# Designing a nanobody against Hsp20

A negatively charged aspartate on a loop marked this binding site, next to a stretch of β-strand whose backbone was open to hydrogen bonding. The target was the heat shock protein Hsp20 from Thermoplasmatales, and the binder was a 119-residue nanobody. All structures and binding outcomes here were computed, and none was measured.

Target sequence: MYRPLKFYSNEFIKNINDRAQEIISFLYPPMTMYQENGYIYIDLDMPGFKKDNISVTLEKSYVVINASREINKGGTVFENQRPSKVFKRIQLPGEPDKNADVSAKYEDGVLHLSIPAKDVKSIKVE

Starting nanobody: QVQLVESGGGLVQAGGSLRLSCAASGSTDGFIRMGWYRQAPGKQRELVAAIATLNVTYYADSVKGRFTISRDNAKNTVYLQMNSLKPGDTAVYYCNLRLKRGDTVYSYWGQGTQVTVSS

Co-folded model of the target and the binder:
């Protein structure tokens, strides 16, 4: 490197990277979260992953989604906008109900989560 | 009917590791989730970790970061990797399997395997 790295503090570099990860996680994968009959449903558009490479972890107030894949590298790559990894932490509007069954399925490139919850908040409109 | 066979328990020093296995024999059509519960003397049975469809996982707060649950679908087997074991992890560990057939949810339990963590 021609110039010393002291122009770029470790904290400054970390702050830029942290902001970028927040934006990426907000935009990708696109999702819809809704509630119905005591369940929290989350649909995420994640085309091109294998089921075995998708991991979902249910926390007390969050669900964390991780996935990975290899993008085809046959030949010369001129442009690639397809992410090889997914990391998304989704704040739940209610605490999951441990007494009911959580389910997930991945169909047509969409990850479907069904999470039972005890205290899902709702807004009534009269 | 489904039978669950647990293995991998034993005596280990604090800070050590154990790997529990639970193999399901018979049909697991209608799989909902499979998991590990534990019961220490004088305490109620508590959920430790579970794995559901598409490898959705759940962990008790007391084991997060130390325990990892995984499933081998081809063998209908679930594993619990237990690292950084503490004396408070001493308990009988029970495998549990839940299946849905029609409108009925069936719950199956293993016989339990003892885990003892010495200080």
């Amino acid at each position: 490197m021609y110039r010393p790295l002291k122009f770029y503090s470790n904290e400054f570099i970390k702050n830029i990277n942290d902001r970028a990860q927040e934006i990426i996680s907000f935009l990708y994968p696109p999702m819809t979260m809704y509630q119905e009959n005591g369940y929290i449903y989350i649909d995420l558009d994640m085309p091109g992953f294998k089921k075995d490479n998708i991991s979902v972890t249910l926390e007390k107030s969050y669900v964390v989604i991780n996935a990975s894949r290899e993008i085809n590298k046959g030949g010369t790559v001129f442009e690639n906008q397809r992410p090889s990894k997914v990391f998304k932490r989704i704040q739940l509007p209610g605490e999951p109900d441990k007494n009911a069954d959580v389910s997930a399925k991945y169909e047509d490139g969409v990850l479907h989560l069904s999470i039972p919850a005890k205290d899902v908040k709702s807004i009534k409109v009269e | 009917q489904v039978q669950l066979v647990e293995s991998g328990g034993g005596l280990v020093q604090a800070g050590g590791s154990l790997r529990l296995s639970c193999a399901a024999s018979g049909s697991t059509d209608g799989f909902i989730r499979m998991g590990w519960y534990r019961q220490a003397p004088g305490k109620q049975r508590e959920l430790v970790a579970a794995i559901a469809t598409l490898n959705v996982t759940y962990y008790a707060d007391s084991v997060k970061g130390r325990f990892t649950i995984s499933r081998d679908n081809a063998k209908n087997t679930v594993y619990l990797q237990m690292n950084s074991l503490k004396p408070g992890d001493t308990a009988v560990y029970y495998c549990n399997l839940r299946l849905k057939r029609g409108d009925t949810v069936y719950s199956y339990w293993g016989q339990g395997t003892q885990v003892t963590v010495s200080s």

Residues are numbered sequentially along each chain, without an antibody numbering scheme. In the starting model, that aspartate, the target's Asp101, formed salt bridges with the binder's Arg33 and Arg98. The binder's CDR2 lay along the target strand carrying Val56 and Leu58. Each variant was built from the incumbent, the best design up to that point, and compared with it.

1. The variant with leucine in place of the binder's Val105 was predicted to be an impaired binder. This CDR3 valine had only grazed the target's Asp101, yet with leucine no reliable complex emerged. So faint a contact did not explain the loss, and valine stayed.

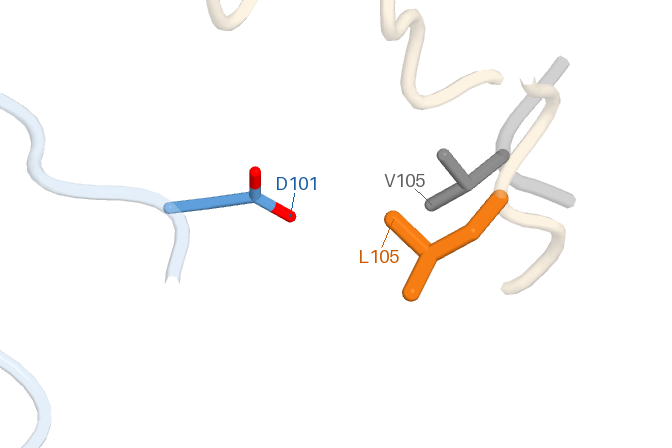
Leucine in place of Val105 near Asp101, with the old side chain gray, the new one orange and target residues blue. Here and below, any dashes link polar atoms that lie close in one sampled model; the text counts only contacts that most of the models share.

2. Relative to the incumbent, glycine in place of Ala52 and glutamine in place of Thr57 made a better predicted binder. Position 52 still just brushed the target's Val102. Gln57 kept the backbone-to-backbone hydrogen bonds with the target's Val56 and Leu58 but dropped threonine's additional bonds to the target's Val56 and Thr57. Elsewhere, the binder's Arg33 gained a hydrogen bond to the backbone of the target's Asn99, its Val56 reached Ala104, and its Tyr58 shifted its packing from Lys98 to Ala100. CDR2 may have settled differently, though neither swap could be credited alone. Both were carried forward.

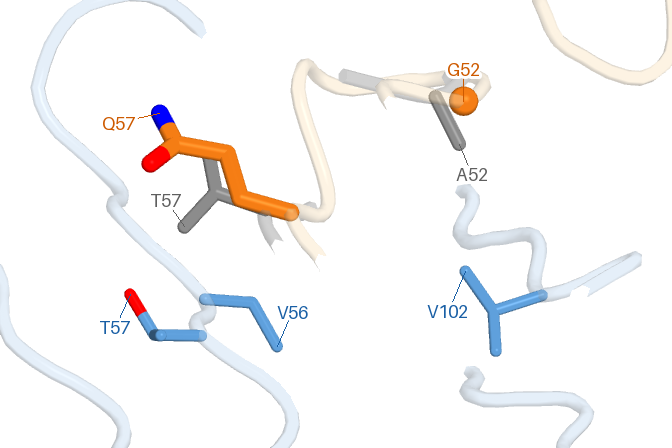
Glutamine in place of Thr57 and glycine in place of Ala52, with the target's Val56, Thr57 and Val102.

3. Valine in place of Thr53, together with histidine in place of Arg98, rendered the binder far less sticky in the prediction, with no convincing pose. Thr53 had hydrogen-bonded to the backbone of the target's Ala104, and Arg98 had paired with Asp101. Valine lacks a hydroxyl, and histidine is short and mostly uncharged, so either swap could have been responsible.

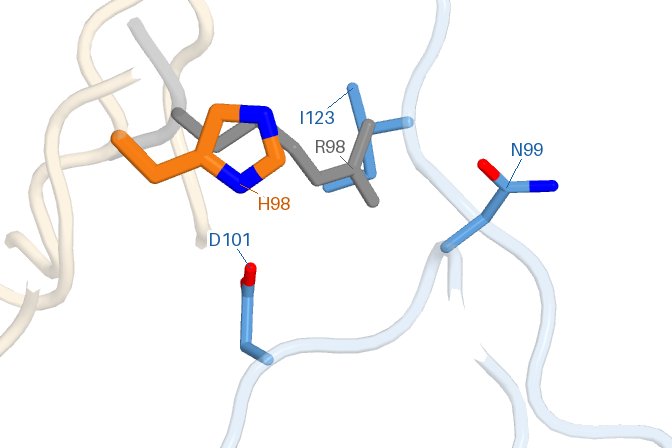
Histidine in place of Arg98, with the target's Asn99, Asp101 and Ile123.

4. The computed binding call for phenylalanine in place of the binder's Val56 was a gain. Valine had touched the target's Val56, Val102 and Ala104. The ring gave up Ala104, kept the other two, and added Thr57, Leu58 and Ala100, apparently spanning a largely greasy patch between strand and loop. The binder's framework joined in too, with Tyr37 hydrogen-bonding to the target's Asn99 and Leu47 packing against it. This variant became the incumbent.

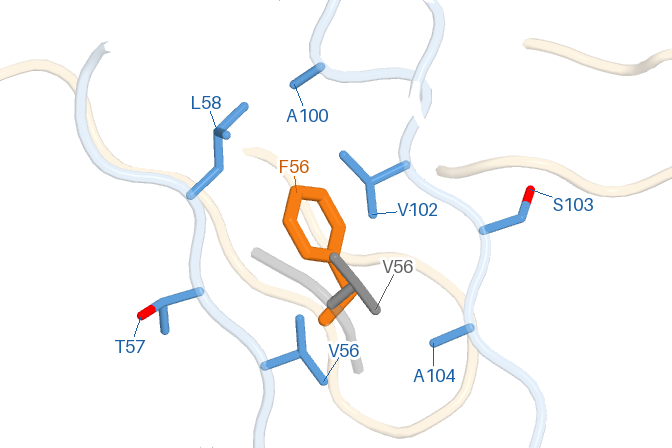
Phenylalanine in place of the binder's Val56, with target residues including Val56, Leu58, Ala100 and Val102.

5. With leucine in place of the binder's Phe56, the modelled complex showed severely impaired binding. No dependable pose remained to reproduce the ring's contacts. Greasiness alone was evidently insufficient, and since the smaller valine had supported a pose, shape probably mattered more than size.

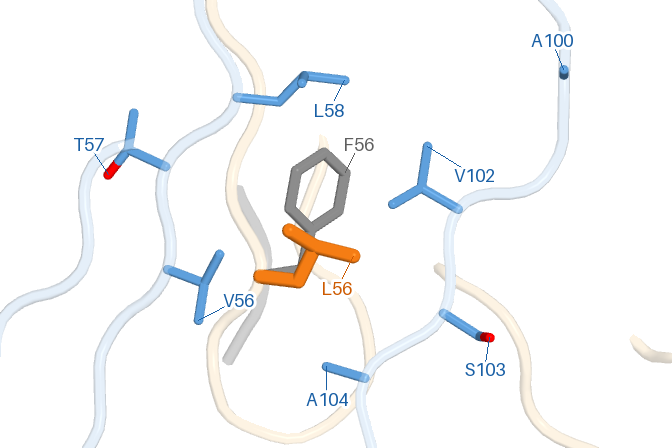
Leucine in place of Phe56, with target residues including Val56, Leu58, Ala100 and Val102.

6. For lysine in place of Arg98, the predicted verdict was a greatly impaired binder. Arginine had lain against the target's Asn99 and Asp101 while salt-bridging to the latter, and with lysine the complex could not be placed with confidence. The positive charge was unchanged, which suggested a need for arginine's reach or its flat guanidinium group, able to donate several hydrogen bonds.

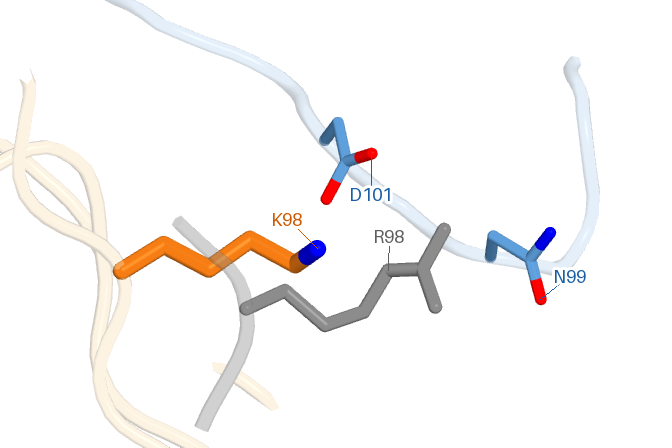
Lysine in place of Arg98, with the target's Asn99 and Asp101.

7. Tyrosine in place of Thr53 and threonine in place of Leu54 made a much poorer predicted binder than the incumbent, without a credible pose. Thr53 had bonded to the target's Ala104 backbone, while Leu54 had nestled among Lys51, Ala104, Lys105 and Tyr106. A bulky ring at one position or a polar group at the other might have been at fault.

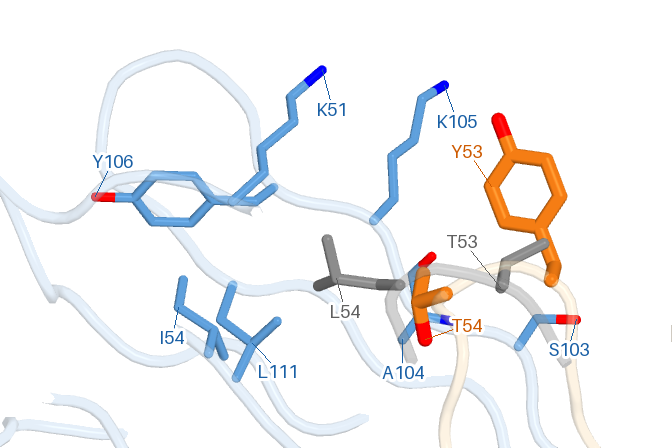
Threonine in place of Leu54 and tyrosine in place of Thr53, laid onto the earlier design's pose, with target residues including Lys51, Ala104 and Tyr106.

8. Methionine in place of Leu54 left the modelled binder about as sticky as before. It kept leucine's packing partners and also reached the target's Ile54. The pocket seemed to tolerate a flexible hydrophobic chain, but the added contact brought no clear benefit, and leucine stayed.

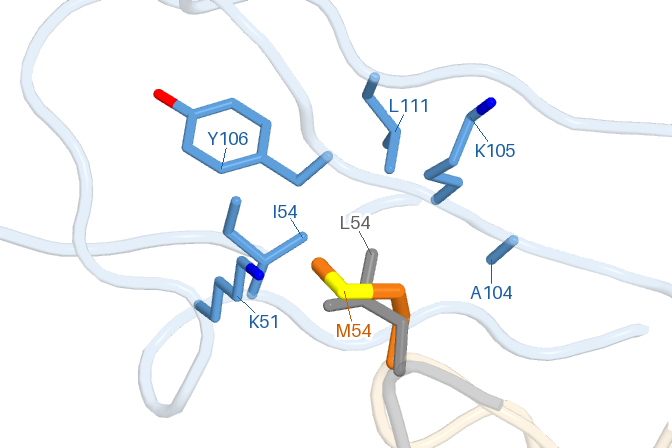
Methionine in place of Leu54, with target residues including Lys51, Ile54, Ala104 and Tyr106.

9. The call for glutamine in place of Ile32 was a large predicted loss. This CDR1 isoleucine had rested against the target's Asp101, and the variant found no trustworthy pose. A nonpolar neighbour can shelter salt bridges from water, which may be why a polar chain fared badly even beside a charge.

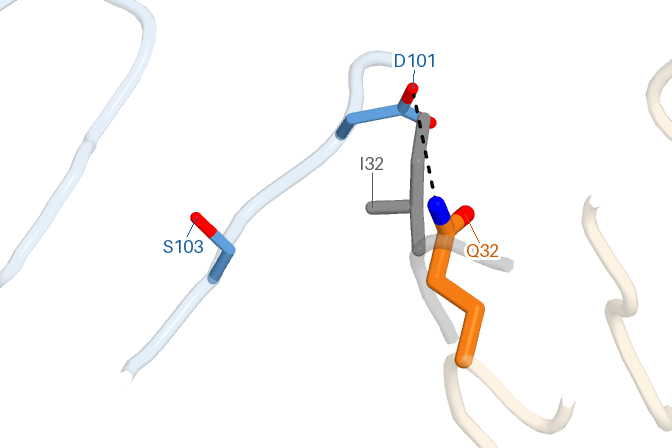
Glutamine in place of Ile32, with the target's Asp101 and Ser103.

10. With phenylalanine in place of Thr53, the computed complex showed sharply impaired binding and no reliable arrangement. This swap isolated position 53. Phenylalanine could not supply threonine's side-chain hydroxyl to the target's Ala104 backbone and needed much more room. A preference for a small hydrogen-bonding residue would also fit the earlier valine and tyrosine variants.

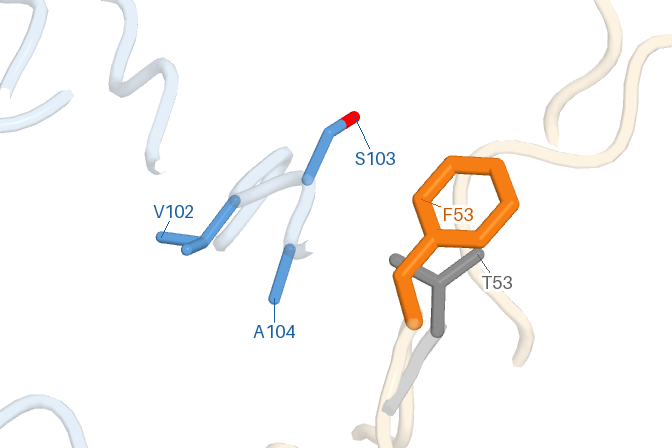
Phenylalanine in place of Thr53, laid onto the earlier design's pose, with the target's Val102, Ser103 and Ala104.

11. The variant with tryptophan in place of Ala50 and aspartate in place of Arg98 was predicted to be a badly impaired binder. Alanine had scarcely met the target's Ala100, whereas Trp50 packed against the target's Val102 and hydrogen-bonded to its Lys98 backbone. But the binder's Asp98 made no steady contact, and its Arg33 also lost its salt bridge to Asp101 as nearby contacts rearranged. Repulsion between the two aspartates was a plausible cause, though tryptophan's share could not be separated.

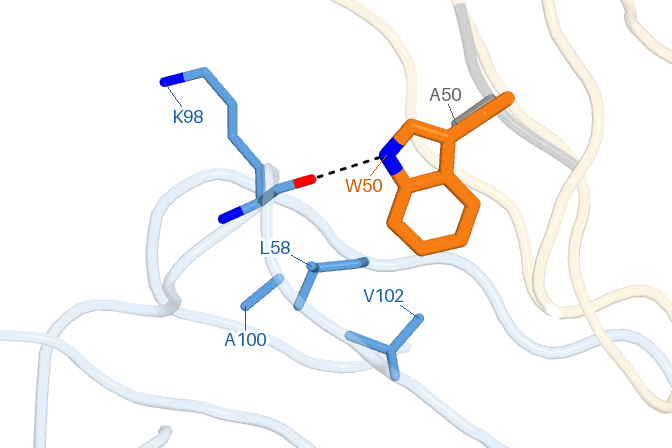
Tryptophan in place of Ala50, with the target's Leu58, Lys98, Ala100 and Val102.

12. Against the incumbent, phenylalanine in place of Asn55 made a far poorer predicted binder, with no well-defined pose. Asparagine had only skimmed the target's Lys51, Asp52, Ile54 and Val56, so lost contacts explained little. The ring may have crowded this partly charged edge or disturbed the CDR2 turn.

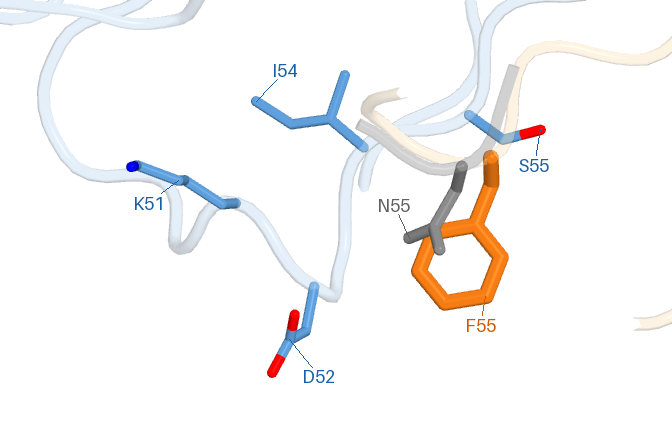
Phenylalanine in place of Asn55, with the target's Lys51, Asp52, Ile54 and Ser55.

13. Valine in place of Leu54 rendered the binder far stickier in the prediction. It kept the target's Lys51, Ala104 and Lys105, released Tyr106, and picked up Ile54 and Leu111. The binder's Asn55 gained a hydrogen bond to the backbone of the target's Asp52, its Leu47 reached Ala100, and its Asp61 formed a salt bridge with Lys60. Methionine had also reached Ile54 without benefit, so the likelier explanation was that a shorter side chain let CDR2 seat more closely. This variant became the incumbent.

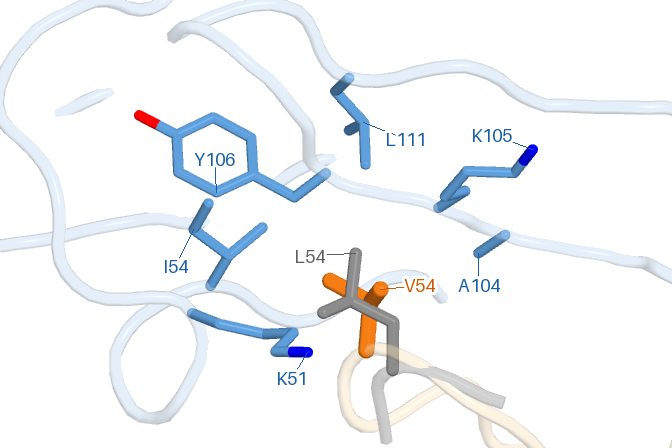
Valine in place of Leu54, with target residues including Lys51, Ile54, Ala104 and Leu111.

14. The computed call for valine in place of Phe56 and threonine in place of Gln57 was a heavy loss. Phe56 had covered the patch around the target's Leu58 and Val102, and Gln57 had paired with the neighbouring strand. Both swaps restored starting residues, yet no convincing pose resulted. Removing the ring probably contributed, but the pair's effect also seemed to depend on the rest of CDR2.

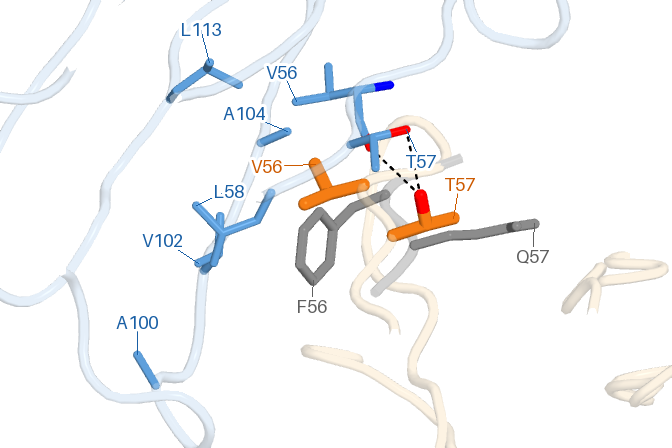
Valine in place of Phe56 and threonine in place of Gln57, with target residues including Val56, Thr57, Leu58 and Val102.

15. With phenylalanine in place of Tyr58 and asparagine in place of Arg98, the modelled complex showed greatly impaired binding and no dependable pose. Tyr58 had packed against the target's Leu58 and Ala100, and phenylalanine removed only its hydroxyl. Asparagine could not form a salt bridge with Asp101, making it the likelier cause, though the swaps were not separated.

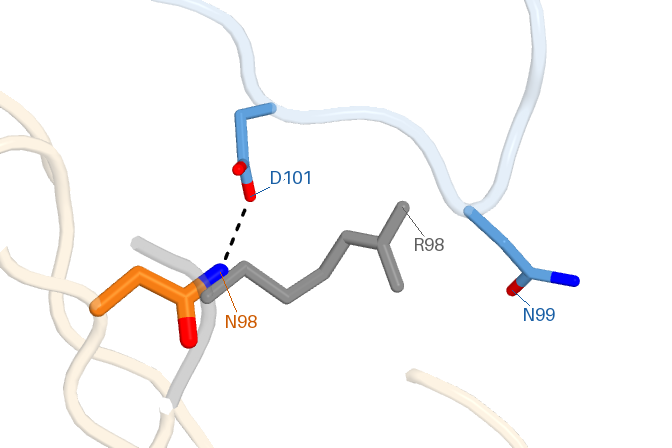
Asparagine in place of Arg98, with the target's Asn99 and Asp101.

The best design overall was variant 13, which carried Gly52, Val54, Phe56 and Gln57. It had a confidently modelled interface and was predicted to bind far better than the starting nanobody.

Final sequence: QVQLVESGGGLVQAGGSLRLSCAASGSTDGFIRMGWYRQAPGKQRELVAAIGTVNFQYYADSVKGRFTISRDNAKNTVYLQMNSLKPGDTAVYYCNLRLKRGDTVYSYWGQGTQVTVSS

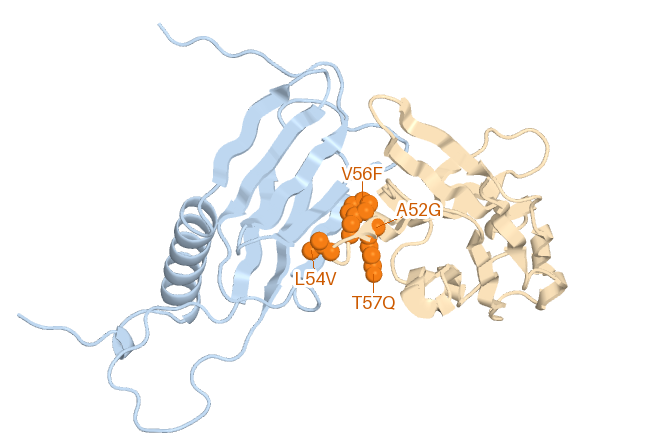
The whole final complex, with the target pale blue, the binder pale orange and side chains that differ from the start as orange spheres.

For this target, the predictions favored a closely fitted CDR2. That meant threonine at binder position 53 bonding to the target's Ala104 backbone, a compact hydrophobic valine at 54 near Ile54 and Leu111, and a small polar asparagine at 55. Position 56 suited an aromatic ring over the target's Leu58, Ala100 and Val102. The binder's Gln57, favored together with Gly52, paired with the target strand through its backbone, and its Tyr58 packed alongside. Around the target's Asp101, the favored arrangement was arginine at binder positions 33 and 98, with nonpolar isoleucine at 32. Framework residues Tyr37, Leu47 and Asp61 extended the interface.

The predictions argued against bulky rings at binder positions 53 and 55, leucine at 56 or 105, glutamine at 32, and replacing Arg98, even with lysine.